The target is a GFA family protein from Alphaproteobacteria.

Target sequence: MTEKSGQCLCGAVKFTATLKNGDVGVCHCSTCRRGTAGSYFAIDCGDTLKFENEAALGVYNSSDWAERGFCKSCGSPIFWRTKDRKTNIVSVNAFDDVDALRLDHEVFIDEKPGYYSFSEKTQQMTGAQVFEMFANAQKD

Starting binder sequence: SKQIAEFRRVAREYKKLLRSMKRDKERKGNTEVAAILQRMIDRVDAKEAELTPGGDDSPEARRKIQRQMNKMRMLNRQMPKYYHN

The two are predicted to dock like this:
């Protein structure tokens, strides 16, 4: 697994992370769309996200279990993470090199606005399908 | 017993997550997902109701309770990954 570098638009926030795999996900839920001014294209970096300097890093406490990171200077969204910092879902387009990555899956497809679609064949789940998967795992 | 008390503690934390997600989905008008979350809460409540002090304390019963707790702990950790609030 290769460590990769990334940054915000202005360069004040610089980071490294190791991707779990090359699979890019997109979340179409209303929170991700509002928080990132688009769909949230992101990749699971596990607990490997490290910042060169956190001085310009802003953190918004988005829920009881999670927070969102952004550059205080330029506003670039960088991550969604759990508060224990063990799960870091990092904006894929903040990385310096994304050429080898592929769009693999889309979640909350039922919350996707009608004005766009992607031509890539992806694994797609509605919000109900995501939560039904967890309900089934609870039974098992 | 101590295992039953631990089960109720684990269940309480897990239901706290489920209730928080359910409230958010209700606010957003997503009644289908809210209903799924309510079913998950109801199933935890039903399992809690089956536990009685002085009840079955066999090795099989203890392993079943432990497995249920581990599952709730795992779900409490994993579900936020797919719900970016």
């Amino acid at each position: 697994m290769t460590e990769k570098s990334g940054q915000c638009l202005c360069g004040a926030v610089k980071f490294t992370a190791t991707l779990k795999n090359g699979d890019v996900g997109v979340c179409h839920c209303s929170t991700c769309r509002r928080g990132t001014a688009g769909s949230y294209f992101a990749i699971d970096c596990g607990d490997t996200l490290k910042f060169e300097n956190e001085a310009a890093l802003g953190v918004y406490n988005s829920s009881d279990w999670a927070e969102r990171g952004f550059c205080k200077s330029c506003g670039s969204p960088i991550f969604w993470r759990t508060k224990d910092r063990k799960t870091n879902i990092v904006s894929v387009n903040a990385f310096d090199d994304v050429d080898a990555l592929r769009l693999d899956h889309e979640v909350f497809i039922d919350e996707k606005p009608g004005y766009y679609s992607f031509s890539e064949k992806t694994q797609q789940m509605t919000g109900a399908q995501v939560f039904e998967m967890f309900a089934n795992a609870q039974k098992d | 017993s101590k295992q039953i008390a631990e089960f109720r503690r684990v269940a309480r934390e897990y239901k706290k997550l489920l209730r928080s997600m359910k409230r958010d989905k209700e606010r957003k008008g997503n009644t289908e997902v809210a209903a799924i979350l309510q079913r998950m809460i109801d199933r935890v409540d039903a399992k809690e109701a089956e536990l009685t002090p002085g009840g079955d304390d066999s090795p099989e019963a203890r392993r079943k309770i432990q497995r249920q707790m581990n599952k709730m702990r795992m779900l409490n950790r994993q579900m936020p990954k797919y719900y970016h609030n």

All structures and binding effects described here are computed estimates, and only experiments could confirm them.

## Variant 1: N85Q

The binder's last residue, N85, hydrogen-bonds to target T31, rests against W65, and bonds through its backbone to S62, S63 and W80. Should N85Q bind worse than the starting design?

No, it is predicted to bind about as well, and is not kept. Q85 loses the bonds to target T31 and S63 but keeps those to S62 and W80, and still touches W65. Small gains elsewhere may compensate.

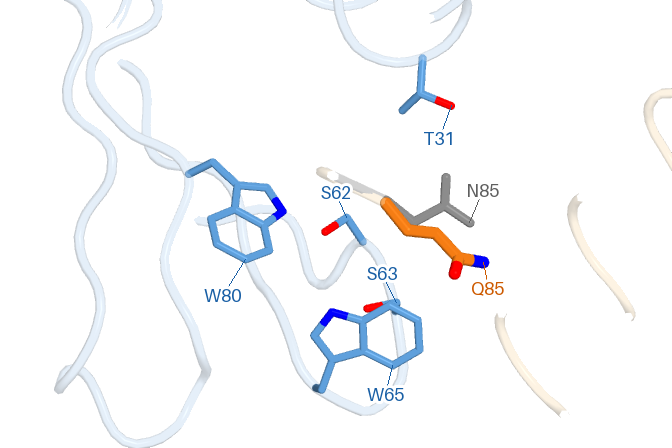
N85Q beside target T31, S62, S63, W65 and W80, with the old side chain gray, the new one orange and target residues blue. Only one of the repeated predictions is pictured each time, with dashes for its possible hydrogen bonds; the description keeps to bonds found in a majority of the models.

## Variant 2: Y82F

Binder Y82, in helix 3, lies against target V130 and F134. Does Y82F lose or gain affinity?

Neither, by prediction, so the starting design stays. F82 touches the same residues, suggesting that the ring matters more than the hydroxyl.

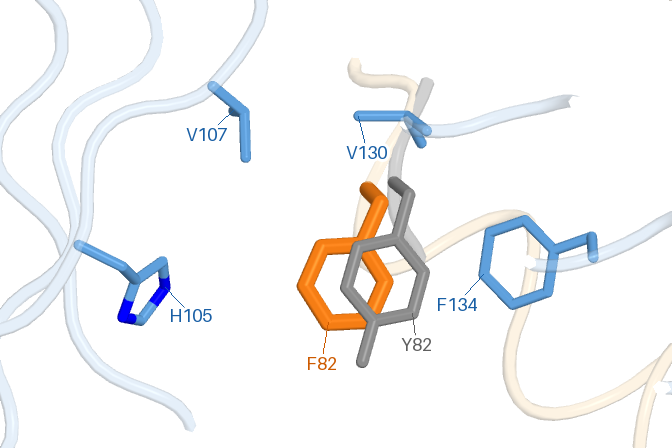
Y82F with target H105, V107, V130 and F134.

## Variant 3: V33F/Y83W

Binder V33, in helix 2, meets target A128 and F131, while Y83, in the tail, meets W65 and F131. What does V33F/Y83W do to affinity?

Predicted affinity decreases, and the pair is dropped. W83 keeps the same partners, while F33 reaches target F108 and G127 but leaves F131. Extra bulk may disturb the fit around F131, though either substitution could be responsible.

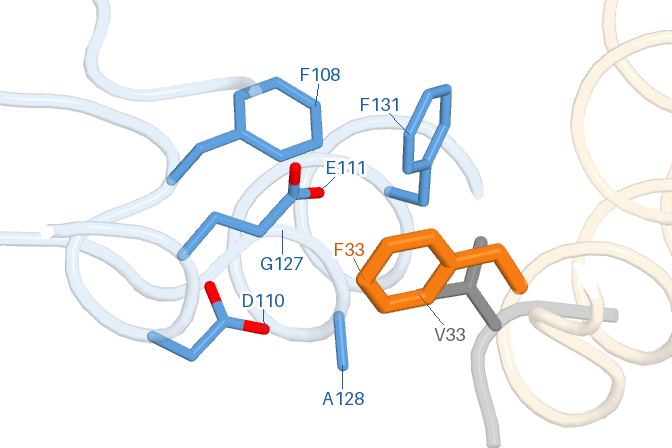
V33F with target F108, D110, E111, G127, A128 and F131.

## Variant 4: V44I/K71Y

Binder V44, in helix 2, only grazes target Q138. Binder K71, in helix 3, touches Q138 and D140 and hydrogen-bonds to the D140 backbone. Is V44I/K71Y a better binder than the starting design?

No, it is predicted to be poorer and is set aside. I44 settles against target Q138, but Y71 merely brushes A137. Losing the lysine's hold on the target's acidic end is a plausible cause, though it is not tested alone.

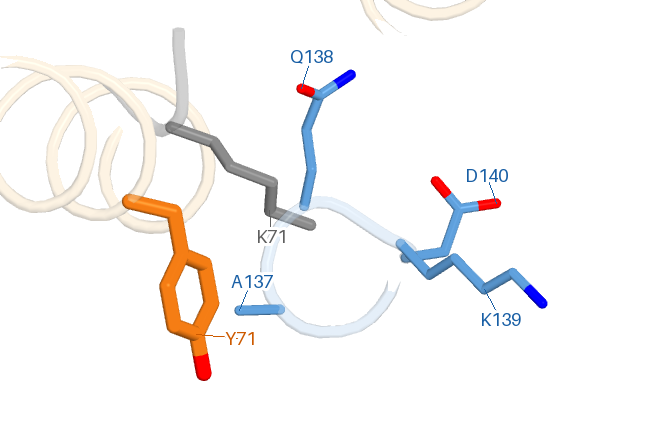
K71Y with target A137, Q138, K139 and D140.

## Variant 5: N30Q/R39S

Binder N30, in a loop, has no lasting contact with the target, while R39, in helix 2, forms a salt bridge with target E132. Should N30Q/R39S weaken binding?

No, predicted binding is about the same, and neither substitution is kept. The salt bridge disappears, while Q30 hydrogen-bonds to target E111. These changes may cancel, or both may matter little.

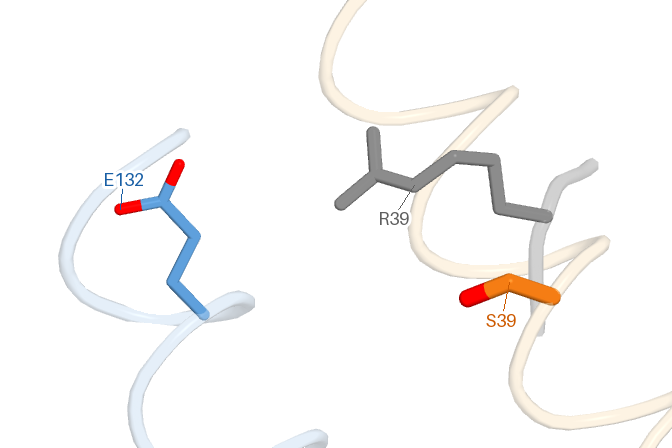
R39S with target E132.

## Variant 6: L75Y

Binder L75, in helix 3, nestles against target F134, A137 and Q138. Is affinity lost or gained with L75Y?

The model predicts a loss, so leucine stays. Y75 keeps those partners and adds a hydrogen bond to the target's A137 backbone, but binder K71 loses touch with target Q138. The larger ring may crowd a spot better suited to leucine.

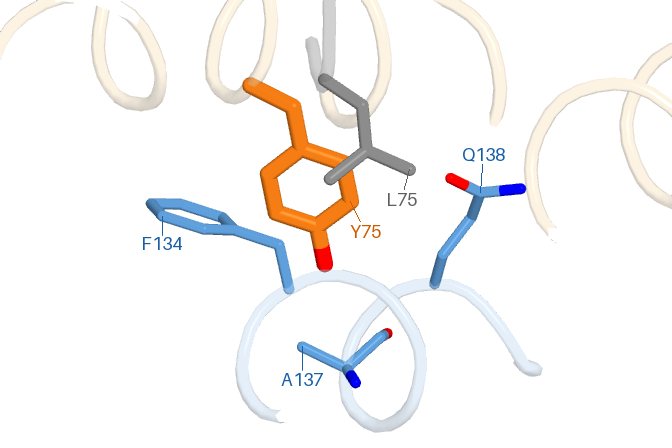
L75Y with target F134, A137 and Q138.

## Variant 7: N85V

Binder N85 offers its side-chain amide near target T31 and its backbone to S62, S63 and W80. How does N85V affect affinity?

There is no discernible predicted effect, and it is not adopted. V85 touches target T31 and W65 and preserves the backbone bonds, so the hydrogen bond to T31 appears dispensable.

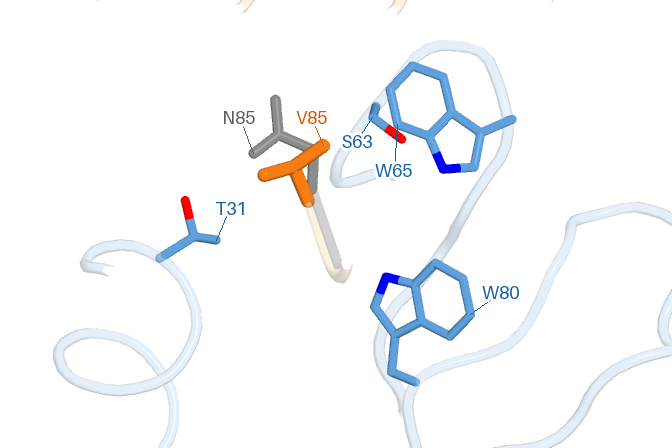
N85V with target T31, S63, W65 and W80.

## Variant 8: K25F/M79I

Binder K25, in helix 1, only skims target F108, E111 and F131. Binder M79, in helix 3, contacts target F131 and F134. Does K25F/M79I make a better binder?

Yes, it is predicted to bind better and becomes the best design so far. F25 lies against target F108 and F131, and I79 keeps methionine's partners. Binder Q78 and Y82 also gain contact with target F134 and M125, respectively. An aromatic ring probably suits this hydrophobic patch better than a charged lysine, but the substitutions' shares cannot be separated.

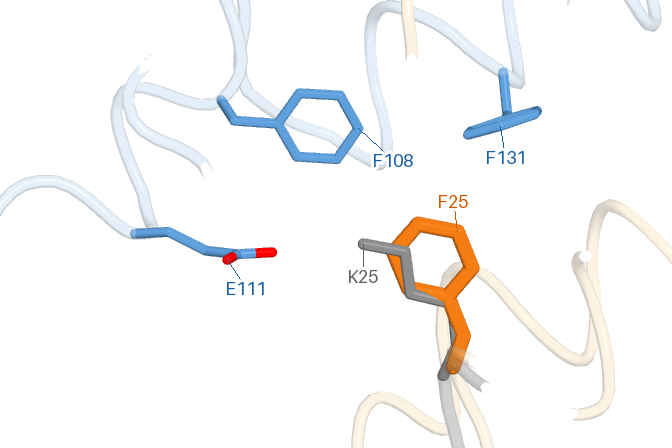
K25F with target F108, E111 and F131.

## Variant 9: K28R/R77E

In the K25F/M79I design, binder K28 in helix 1 forms a salt bridge with target E111, and R77 in helix 3 hardly reaches target T87. Should adding K28R/R77E make binding worse?

No, the prediction is about level, and the pair is not kept. R28 retains the bridge and adds a hydrogen bond to target S30. E77 stays at the margin, which may be why reversing its charge is tolerated.

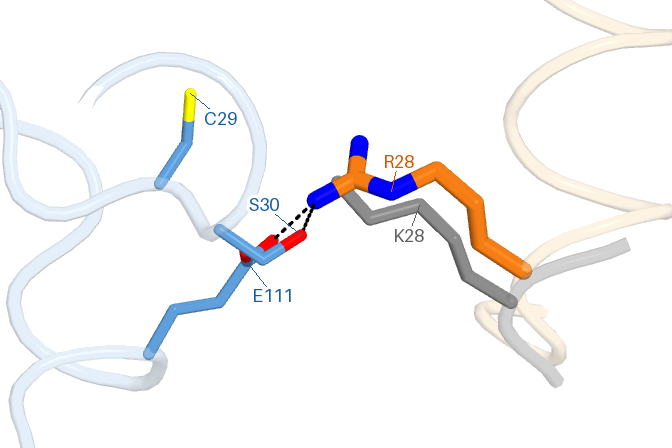
K28R with target C29, S30 and E111.

## Variant 10: R77K/H84V

Binder R77 sits at the fringe near target T87. Binder H84, in the tail, fits against target C32, W80 and I89, with a backbone bond to R68. Does R77K/H84V lose or gain affinity?

Neither is predicted, so the best design so far stands. K77 remains peripheral, while V84 keeps histidine's contacts and adds target Y40. This site seems to accept a compact hydrophobic side chain.

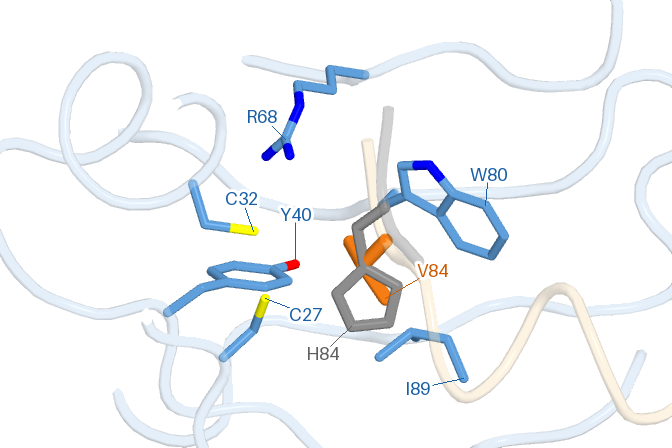
H84V with target C27, C32, Y40, R68, W80 and I89.

## Variant 11: R43Q

Binder R43, in helix 2, lies alongside target K139, which is also positive. What effect does R43Q have?

Computed affinity is essentially unchanged, and arginine stays. Q43 trades that contact for a hydrogen bond to target Q138, apparently an even exchange.

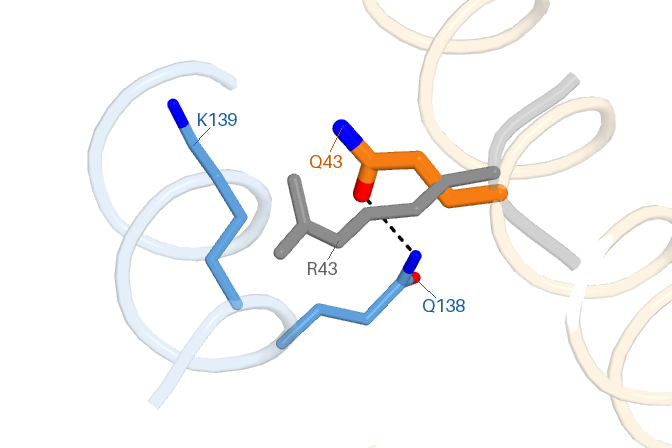
R43Q with target Q138 and K139.

## Variant 12: R43M

R43M puts a nonpolar chain in place of the binder arginine that touches target K139. Is this a better binder than the best design so far?

No, they are predicted to be on par, and it is not retained. M43 still touches target K139, suggesting that this contact needs no charge.

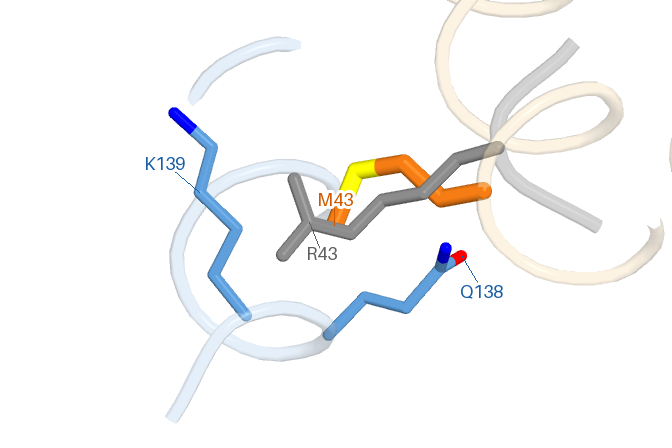
R43M with target Q138 and K139.

## Variant 13: L37A/R43E

In the binder's helix 2, L37 touches target F131 and R43 touches target K139. Should L37A/R43E bind worse?

No, it is expected to bind about the same, and is not carried forward. Binder A37 and Y83 both lose target F131, while E43 touches K139 and hydrogen-bonds to Q138. New bonds from binder K28 and K47 to target T31 and Q138, respectively, may help offset the lost packing.

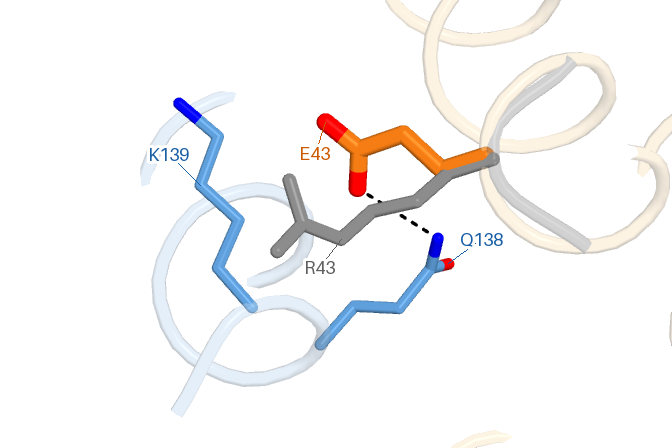
R43E with target Q138 and K139.

## Variant 14: K81F/H84W

Binder K81, in helix 3, forms a salt bridge with target D44 but sits near the positive K20. Binder H84 meets target C32, W80 and I89. Does K81F/H84W gain or lose affinity?

It loses predicted affinity and is discarded. F81 touches target T87 and gives up the bridge. W84 additionally reaches target C27, Y40 and A42, while binder N85 loses its backbone bond to target S63. The missing bridge or a crowded tail could explain the decline.

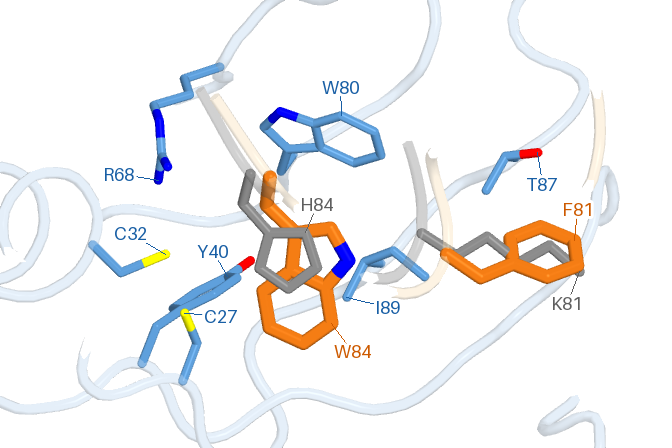
H84W and K81F with target C27, C32, Y40, R68, W80, T87 and I89.

## Variant 15: N85Q

With K25F/M79I in place, binder N85 still bonds to target T31, S62, S63 and W80 and touches W65. How does N85Q affect affinity in this setting?

Predicted affinity increases, making this the best design so far. Q85 keeps the backbone bonds to target S62 and W80 and the contact with W65, but loses the other bonds. Binder R23 also loses a salt bridge with target D64. The contacts do not explain the gain. Since N85Q is neutral in the starting design, its effect may depend on the rest of the binder.

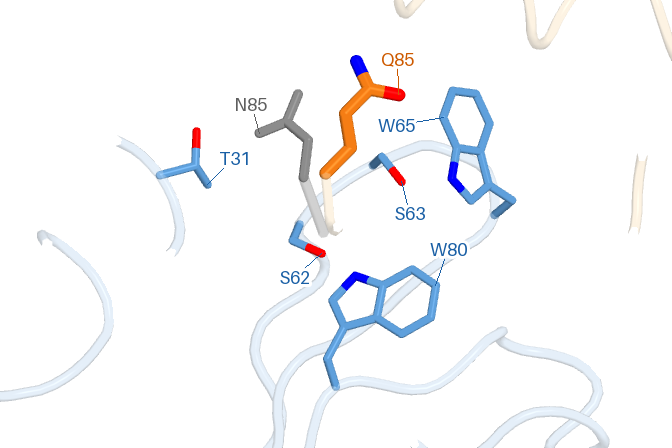
N85Q with target T31, S62, S63, W65 and W80.

## Variant 16: L17V/L37R

Binder L17, in helix 1, leans on target W65, and L37, in helix 2, on target F131. Does L17V/L37R improve on the best design so far?

No, it is predicted to bind more weakly, and both leucines stay. The new residues keep the same partners, but binder S20 loses target W65, and Q85 loses its backbone bond to target W80. A charge beside F131 may be costly, or the shorter valine may loosen the fit around W65.

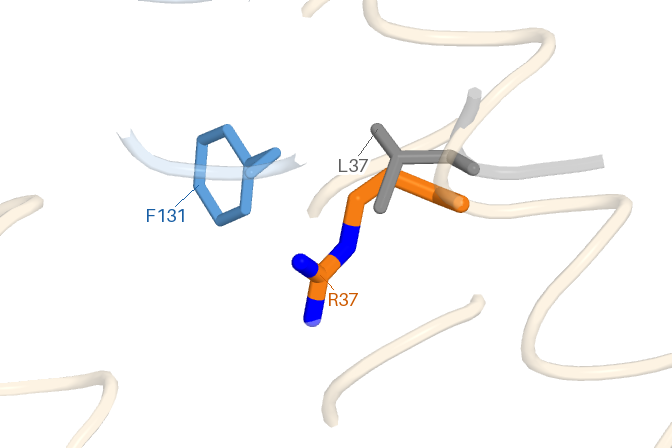
L37R with target F131.

## The resulting design

The best design overall carries K25F/M79I/N85Q. It is predicted to bind far better than the starting design, with a confidently modelled interface.

Final binder sequence: SKQIAEFRRVAREYKKLLRSMKRDFERKGNTEVAAILQRMIDRVDAKEAELTPGGDDSPEARRKIQRQMNKMRMLNRQIPKYYHQ

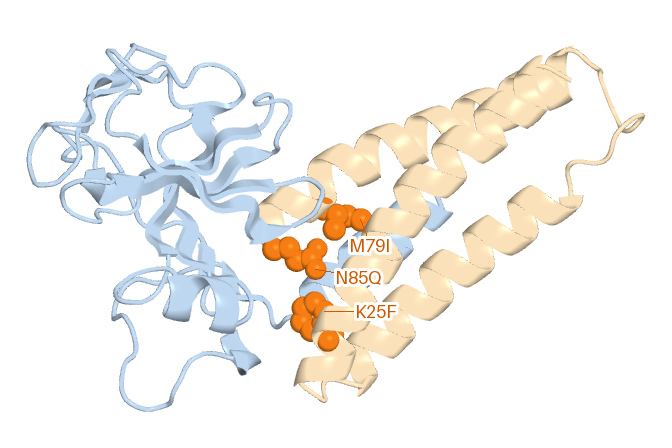
The whole final complex, with the target pale blue, the binder pale orange and side chains that differ from the start as orange spheres.

## What this target wants

The predictions favor well-fitted hydrophobic side chains around target F108, F131 and F134. Binder M21, F25, V33, I36, L37 and Y83 surround F131, while M40, L75, I79 and Y82 cover F134. The favored combination has an aromatic ring at 25 and isoleucine at 79, with leucine at 75 and either tyrosine or phenylalanine at 82.

Around target W65 and W80, the predictions favor keeping binder L17 and the tail's backbone hydrogen bonds, with histidine or valine at 84 and glutamine at 85 alongside K25F/M79I. They also support retaining binder K71 near target D140 and K81 near target D44, though each is replaced only as part of a pair. Binder positions 43 and 77 tolerate varied chemistry.

The predictions disfavor tyrosine at binder position 75 and the pairs V33F/Y83W, V44I/K71Y, K81F/H84W and L17V/L37R. Each puts a larger side chain at an existing contact, so added bulk is best avoided where the binder already fits closely, even when it brings new contacts.